# Substitutions in a minibinder against a LOB domain-containing protein

The target was a LOB domain-containing protein from Mesangiospermae.

Target sequence: MANPTRCAGCRYLRRRCPEDCVLAPYFLSSNPERFICVHRIFGASNVSRMLMQLPVVHRAAAADCMSYEAANRVRDPVYGCTGIIYQLQQQIAMLERELAKAQGEIAFYNAQQQEMNRDQDQGESSLFNASQQQPFHLDQQLLLHYYQLNLNP

Starting binder sequence: MKEEREEIKKILKGAKFAADNYKNIKDTEIGKIYLMIYKFELKNNLEKVPDDDKELKKEVKDLIKEIESLL

In silico complex, binder last:
């Protein structure tokens, strides 16, 4: 017995949609563009064969992966989704490196501030402690703060 | 024929890139499914390689084996 509403695949291919159609659960007629992309890149017969070779539990995820890959191959025919994943991974690595650098600068600033507080408690301080270890603008800000504390009555 | 050969070379290039970067995706169900999609594509296209193009046939077979070793 045929499906009462043909799936997107059988509708596009202008064929009868059998009750056991392997495409029907994953390529609903409500979203014809999903099937068109997959057919264009992989071919309907290849998609059917791949899904039939997979356990039923994995077929939905595989259809989603093929649909996503097909859409990305329109934009990048050679590398598809893997090319995008690679670019994003490079971006994440760069941001992690920048974060680590910023965290290190904050830690250094906090340690230098602690040294200035100890030196001021002893009634003496050294400009050298403030000036040697920080980015240019942080060193200037710390030195200015230190001088303001000592000059204001 | 010439167009089929060029299409197979594109599939080889994309699948090789995915296999080389598998360590970045290997621990996800999605990553394994992508590698299985590439393996299936290579196997399907192996049937299309002319019997006299032994070099291309070997390239496709070698990459299939490489992907299988990752799965």
């Amino acid at each position: 017995m045929a499906n009462p509403t043909r799936c997107a695949g059988c509708r596009y291919l202008r064929r009868r949609c059998p009750e056991d159609c392997v495409l029907a659960p994953y390529f609903l007629s409500s979203n014809p563009e999903r099937f068109i992309c997959v057919h264009r890149i992989f071919g309907a017969s290849n998609v059917s064969r791949m899904l039939m070779q997979l356990p039923v539990v994995h077929r939905a995820a595989a259809a989603d992966c093929m649909s996503y890959e097909a859409a990305n191959r329109v934009r990048d025919p050679v590398y598809g989704c893997t090319g995008i994943i690679y670019q994003l991974q490079q971006q994440i690595a760069m941001l992690e490196r920048e974060l680590a650098k910023a965290q290190g600068e904050i830690a250094f600033y906090n340690a230098q501030q602690q040294e200035m507080n100890r030196d001021q408690d002893q009634g003496e301080s050294s400009l050298f402690n403030a000036s040697q270890q920080q980015p240019f603008h942080l060193d200037q800000q710390l030195l200015l703060h230190y001088y303001q504390l000592n000059l204001n009555p | 024929m010439k167009e089929e050969r060029e299409e197979i070379k594109k599939i080889l290039k994309g699948a090789k890139f995915a296999a080389d970067n598998y360590k970045n995706i290997k621990d996800t169900e999605i990553g394994k499914i992508y590698l299985m999609i590439y393996k299936f594509e290579l196997k399907n296209n192996l049937e299309k390689v002319p019997d006299d193009d032994k070099e291309l046939k070997k390239e496709v077979k070698d990459l299939i084996k490489e992907i299988e070793s990752l799965l």

All structures and changes in binding were computed by a model rather than measured.

## 1. E41N

The substitution E41N, in binder helix 2, left predicted affinity essentially unchanged. E41 had formed a salt bridge with target R73, whereas the shorter, neutral asparagine only grazed target F42 and R73. The charge therefore appeared dispensable. The starting design remained the running best.

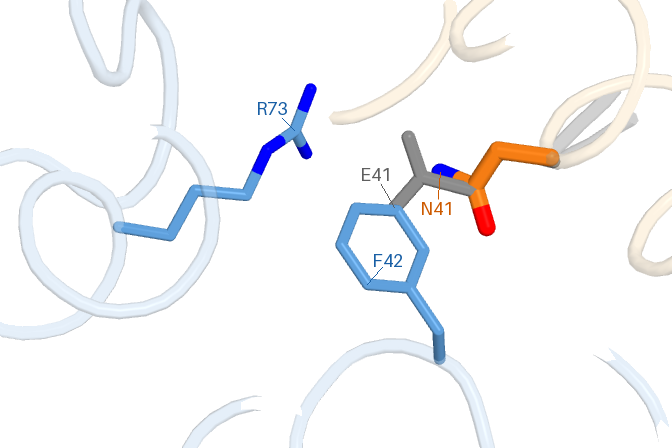
E41N near target F42 and R73, with the old binder overlaid on the new pose (old side chain gray, new orange, target residues blue). In every panel, a dashed line is a polar contact in that particular model; the description keeps to bonds found in a majority of the models.

## 2. K13W, G14Y, E29L

Combining K13W, G14Y and E29L made little difference to predicted affinity. In binder helix 1, Y14 reached target R73, V78 and Y79 and hydrogen-bonded to the P77 backbone. However, W13 lacked the lysine's contact with target V78, and L29 replaced a hydrogen bond to target H58 with packing. Gains and losses may have cancelled, and the candidate was not kept.

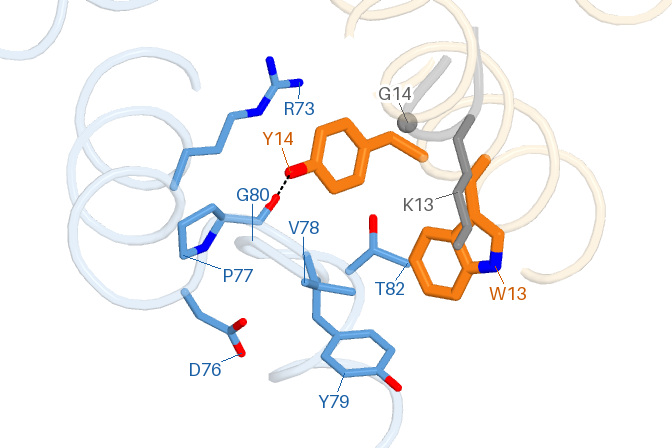
G14Y and K13W beside target R73, P77, V78 and Y79.

## 3. E41W

With E41W, predicted affinity stayed about level. Tryptophan gave up the salt bridge but lay against target I41, F42 and R73 and hydrogen-bonded to the backbone of target I41. These contacts plausibly compensated for the lost charge. The running best retained E41.

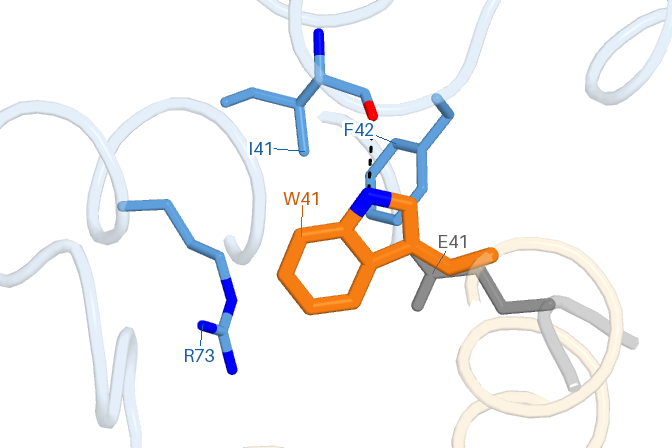
E41W with target I41, F42 and R73.

## 4. E41A

E41A decreased predicted affinity and was rejected. This candidate could not be placed reliably on the target, so its contacts were unknown. Alanine was presumably too small to replace the interaction with target R73.

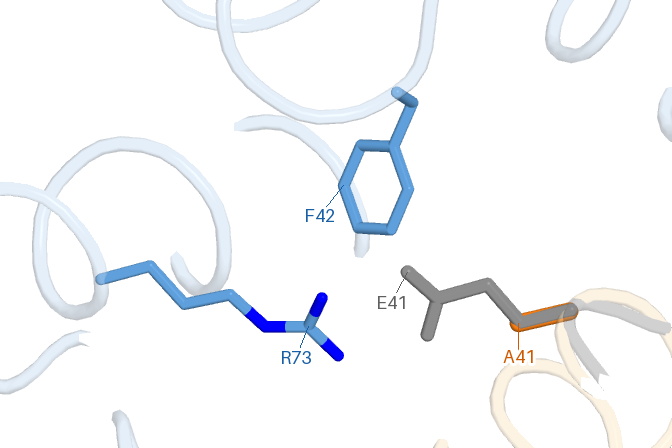
E41A overlaid on the earlier pose, near target F42 and R73.

## 5. K32F

Predicted affinity increased with K32F, which entered the running best. The helix 2 lysine had made no consistent target contact, while phenylalanine brushed target L54 and H58. Elsewhere, binder N21 gained contact with target T82, and binder I37 lost target M50. A nonpolar ring may have suited the neighboring leucine, although such light contact explained little.

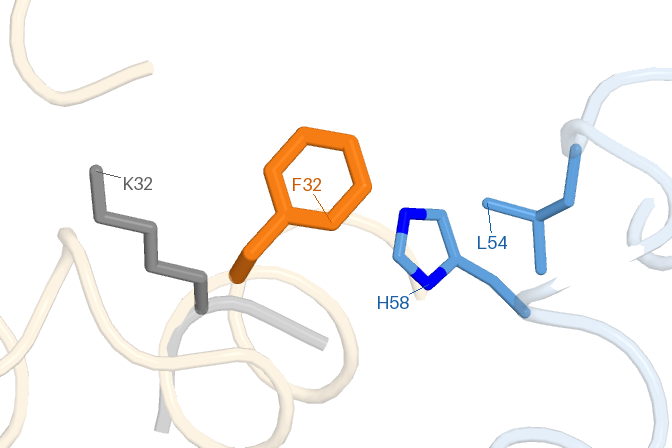
K32F beside target L54 and H58.

## 6. I30F, M36I, F40I

Together, I30F, M36I and F40I decreased predicted affinity, and none was kept. Binder F30 rested against target A61 and C65, I36 stayed marginal to target L54, and I40 met target Q53 as well as M50. Against these gains, binder E29 lost its hydrogen bond to target H58 and binder N21 lost target T82. No single substitution could be blamed.

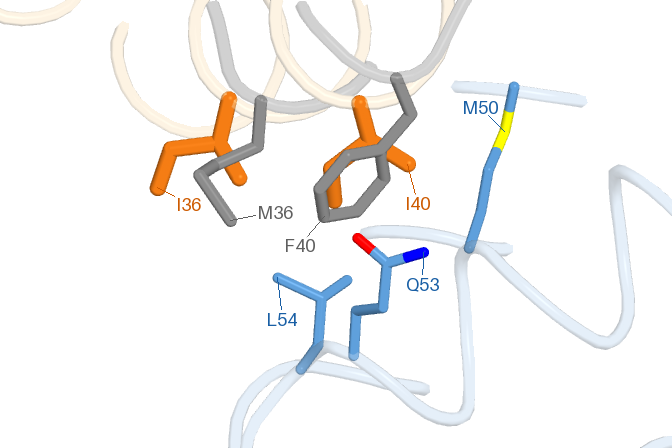
F40I and M36I with target M50, Q53 and L54.

## 7. Y34F, M36V, P50S

The candidate carrying Y34F, M36V and P50S showed increased predicted affinity and became the running best. Binder F34 preserved contact with target C65 and C81 and added Y147. V36, like the methionine, only skimmed target L54, and binder loop position 50 stayed outside the interface. Binder I37 regained target M50. Removing the tyrosine hydroxyl may have suited a largely nonpolar site, but that substitution was not isolated.

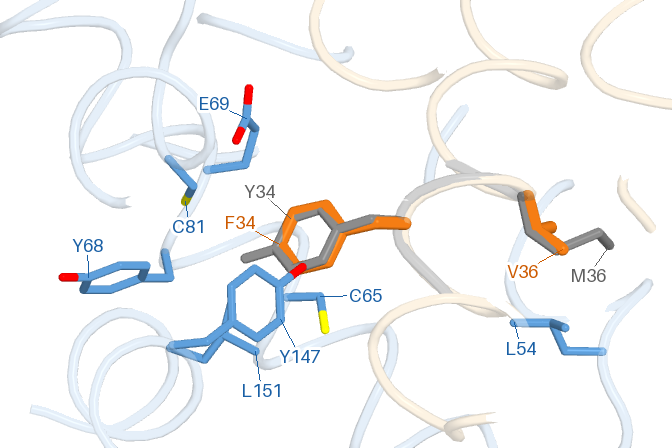
Y34F and M36V among target L54, C65, C81 and Y147.

## 8. I37V

I37V sharply decreased predicted affinity and was discarded. Isoleucine, in the middle of binder helix 2, had contacted target F42, M50, C65 and M66. Valine, one carbon smaller, no longer reached C65. Outlying contacts also disappeared, including the hydrogen bond from binder N44 to target N46, suggesting that filling this hydrophobic patch helped seat the whole binder.

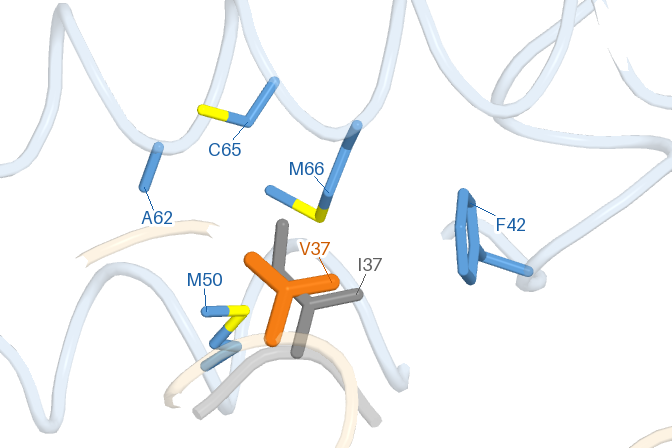
I37V against target F42, M50, C65 and M66.

## 9. I30Y

A decrease in predicted affinity followed I30Y, so isoleucine stayed. The side chain exchanged contact with target Y147 for C65, and binder N21 lost target T82. The same loss had accompanied F30 in candidate 6, so an aromatic ring here may have disturbed nearby packing.

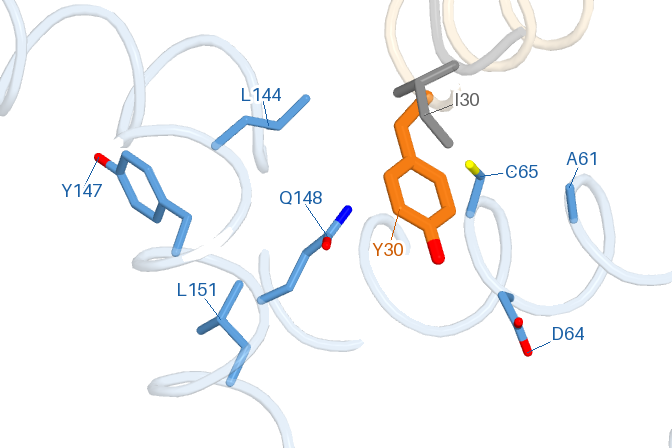
I30Y near target A61, C65 and Y147.

## 10. K10F, A18I, Y38K

Predicted affinity decreased steeply with K10F, A18I and Y38K, which were dropped. Binder F10 extended contact from target V78 to R73, Y79 and G80, and K38 replaced a hydrogen bond to target E69 with a salt bridge. Yet the binder shifted, and its positions 18 and 21 both lost target T82. The displacement may have outweighed the new contacts.

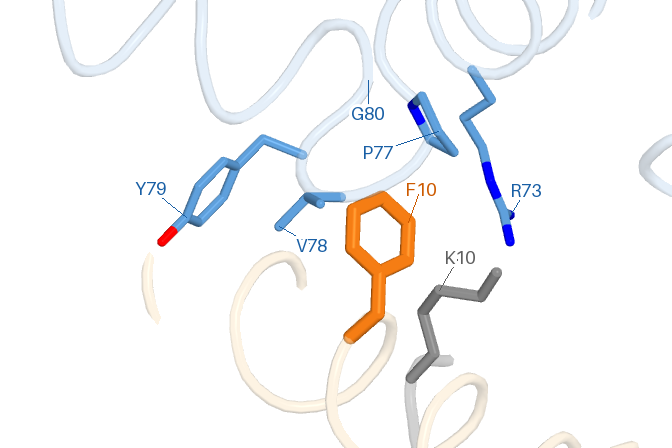
K10F with target R73, V78, Y79 and G80.

## 11. K10R, A18K, F34Y

K10R, A18K and F34Y produced a large decrease in predicted affinity, leaving the running best unchanged. Binder R10 made less contact with target V78, and Y34 lacked the contact with target Y147. K18 hydrogen-bonded to target T82, but binder N21 lost that residue. Placing a charge and a hydroxyl within the interface possibly cost more than the hydrogen bond returned.

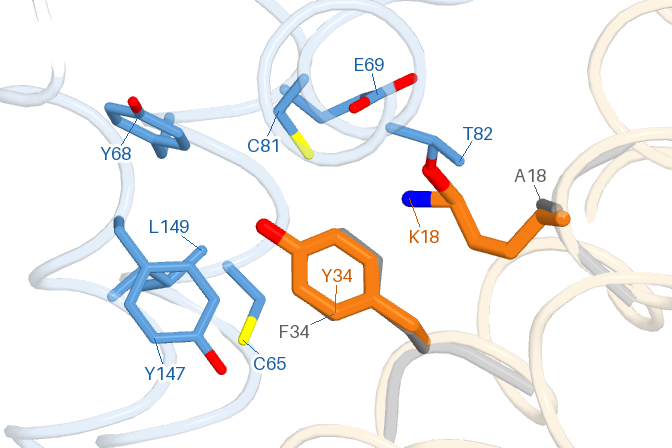
F34Y and A18K near target C65, C81, T82 and Y147.

## 12. Y22H, F34Y, F40Y

Introducing Y22H, F34Y and F40Y greatly decreased predicted affinity, and the set was rejected. Binder H22 lost the tyrosine's light contact with target C81 and T82, while Y34 retained only target C65. Y40 hydrogen-bonded to target Q53 but left N46 and R49. Reduced packing was a plausible cause, though it could not be assigned to one substitution.

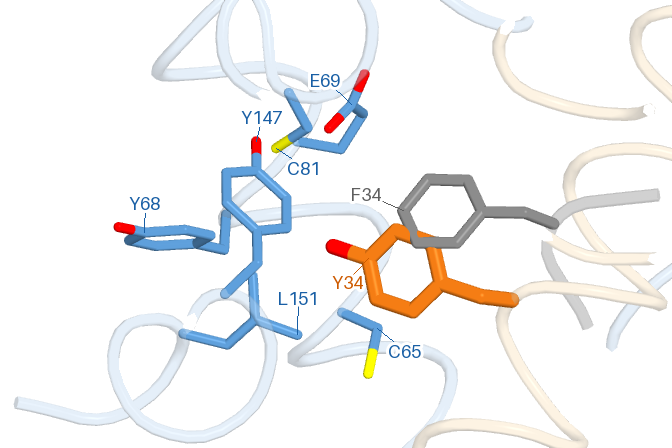
F34Y beside target C65, C81 and Y147.

## 13. N21V

N21V increased predicted affinity and was carried forward. Asparagine in binder helix 1 had contacted target T82, and valine kept that contact while adding target Y86. A compact nonpolar side chain probably matched the threonine methyl group and tyrosine ring better than an amide did.

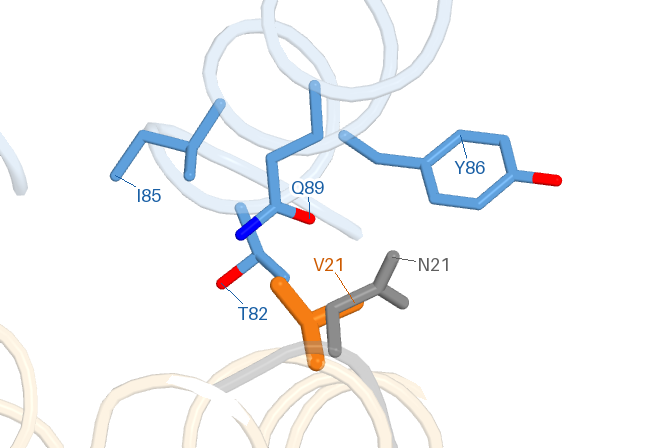
N21V with target T82, I85, Y86 and Q89.

## 14. G14L, V21T, E41D

With G14L, V21T and E41D, predicted affinity decreased markedly, and none was retained. Binder L14 reached target R73 and Y79, T21 kept the valine's contacts and added a backbone hydrogen bond with target Q89, and D41 preserved the salt bridge. Binder K13 lost target V78, and binder N44 lost its hydrogen bond to target N46. These changes did not readily explain so large a decrease.

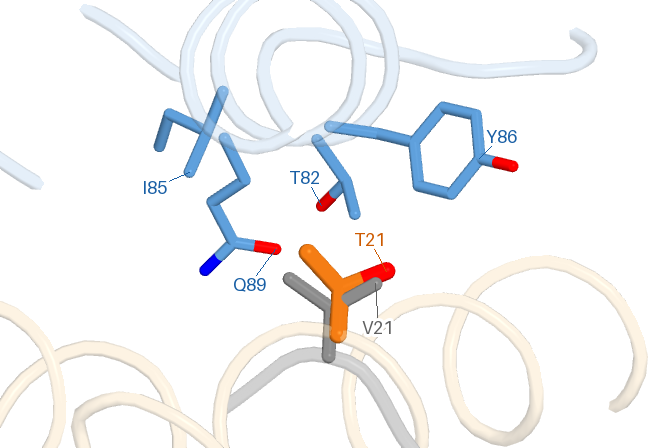
V21T near target T82, Y86 and Q89.

## 15. F34W

F34W caused a large decrease in predicted affinity, so phenylalanine remained. Tryptophan kept target C65 and C81 and added E69, but binder I37 lost target C65, as in candidate 8. The larger ring may have crowded its neighbor out of position.

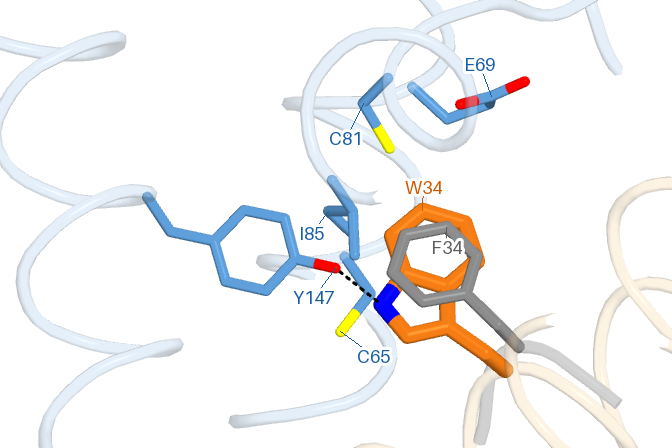
F34W among target C65, E69 and C81.

## 16. F32E, F34Y, E66K

The combination of F32E, F34Y and E66K strongly decreased predicted affinity and was set aside. Binder E32 lost the light contact with target L54 and H58, Y34 still met target C65 and C81, and K66 in helix 3 stayed outside the interface. Binder Y22 lost a hydrogen bond to target T82. Added polarity at binder positions 32 and 34 was a possible cause.

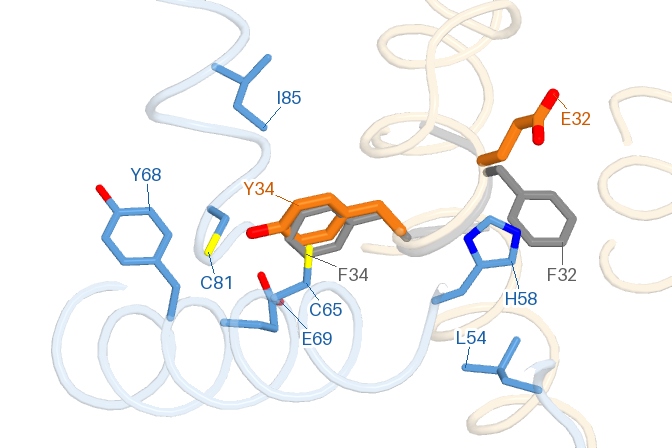
F34Y and F32E with target L54, H58, C65 and C81.

## 17. A18D

Predicted affinity decreased sharply with A18D, which was not adopted. Aspartate kept alanine's contact with target T82 and hydrogen-bonded to it, but binder Y22 lost its own bond to that threonine. The carboxylate also sat close to target E69, so charge repulsion probably contributed.

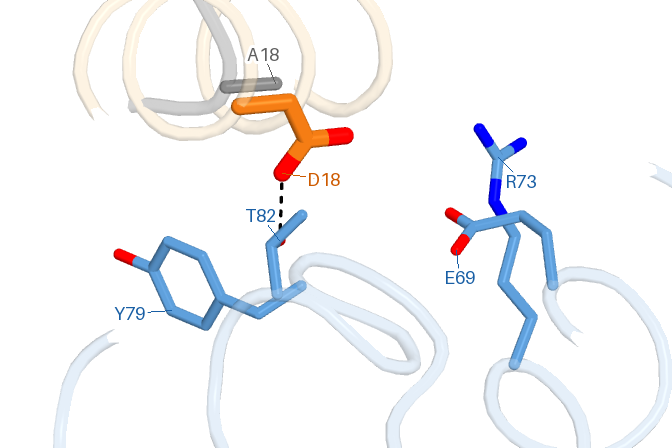
A18D near target E69, R73, Y79 and T82.

## 18. E41I

E41I decreased predicted affinity, and glutamate was retained. Isoleucine maintained contact with target F42 but lost the salt bridge to target R73. Because asparagine and tryptophan had been tolerated whereas alanine had not, hydrogen-bonding capacity may have mattered more here than charge.

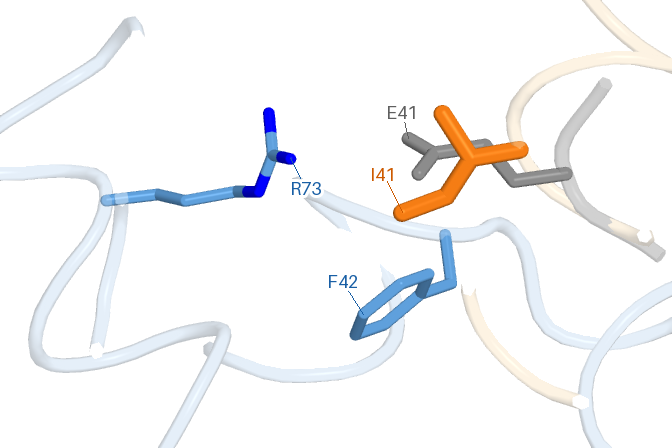
E41I beside target F42 and R73.

## Final design and target preferences

Candidate 13 was the best overall, carrying N21V, K32F, Y34F, M36V and P50S. Its predicted affinity was far above that of the starting design, and its interface was modelled with confidence.

Final binder sequence: MKEEREEIKKILKGAKFAADVYKNIKDTEIGFIFLVIYKFELKNNLEKVSDDDKELKKEVKDLIKEIESLL

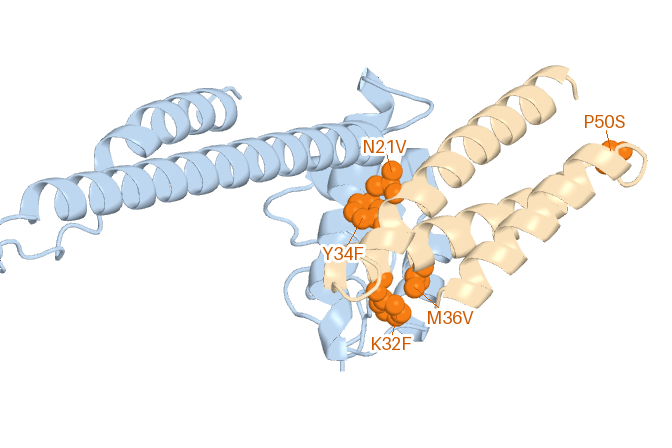
The final complex, with the target pale blue, the binder pale orange and side chains that differ from the start as orange spheres.

The predictions favored a closely fitted hydrophobic core on binder helix 2, with isoleucine at 37 against target F42, C65 and M66, and phenylalanine at 34 against target C65 and C81. Binder I33 and F40 flanked this core, and phenylalanine was preferred to lysine at peripheral position 32. On helix 1, binder F17, a small A18 and a nonpolar V21 covered the target surface around T82 and Y86. Polar contacts linked binder Y22, E29, Y38 and E41 to target T82, H58, E69 and R73, respectively, and binder N44 to target N46 and R49.

Within the binder, the predictions disfavored valine at 37, tryptophan at 34, tyrosine at 30, aspartate at 18, and alanine or isoleucine at 41. Restoring Y34 or placing other larger residues at 18 also accompanied large decreases in predicted affinity, although only in combinations. Overall, the predictions favored preserving the fit around target C65 and T82 over adding contacts at its expense.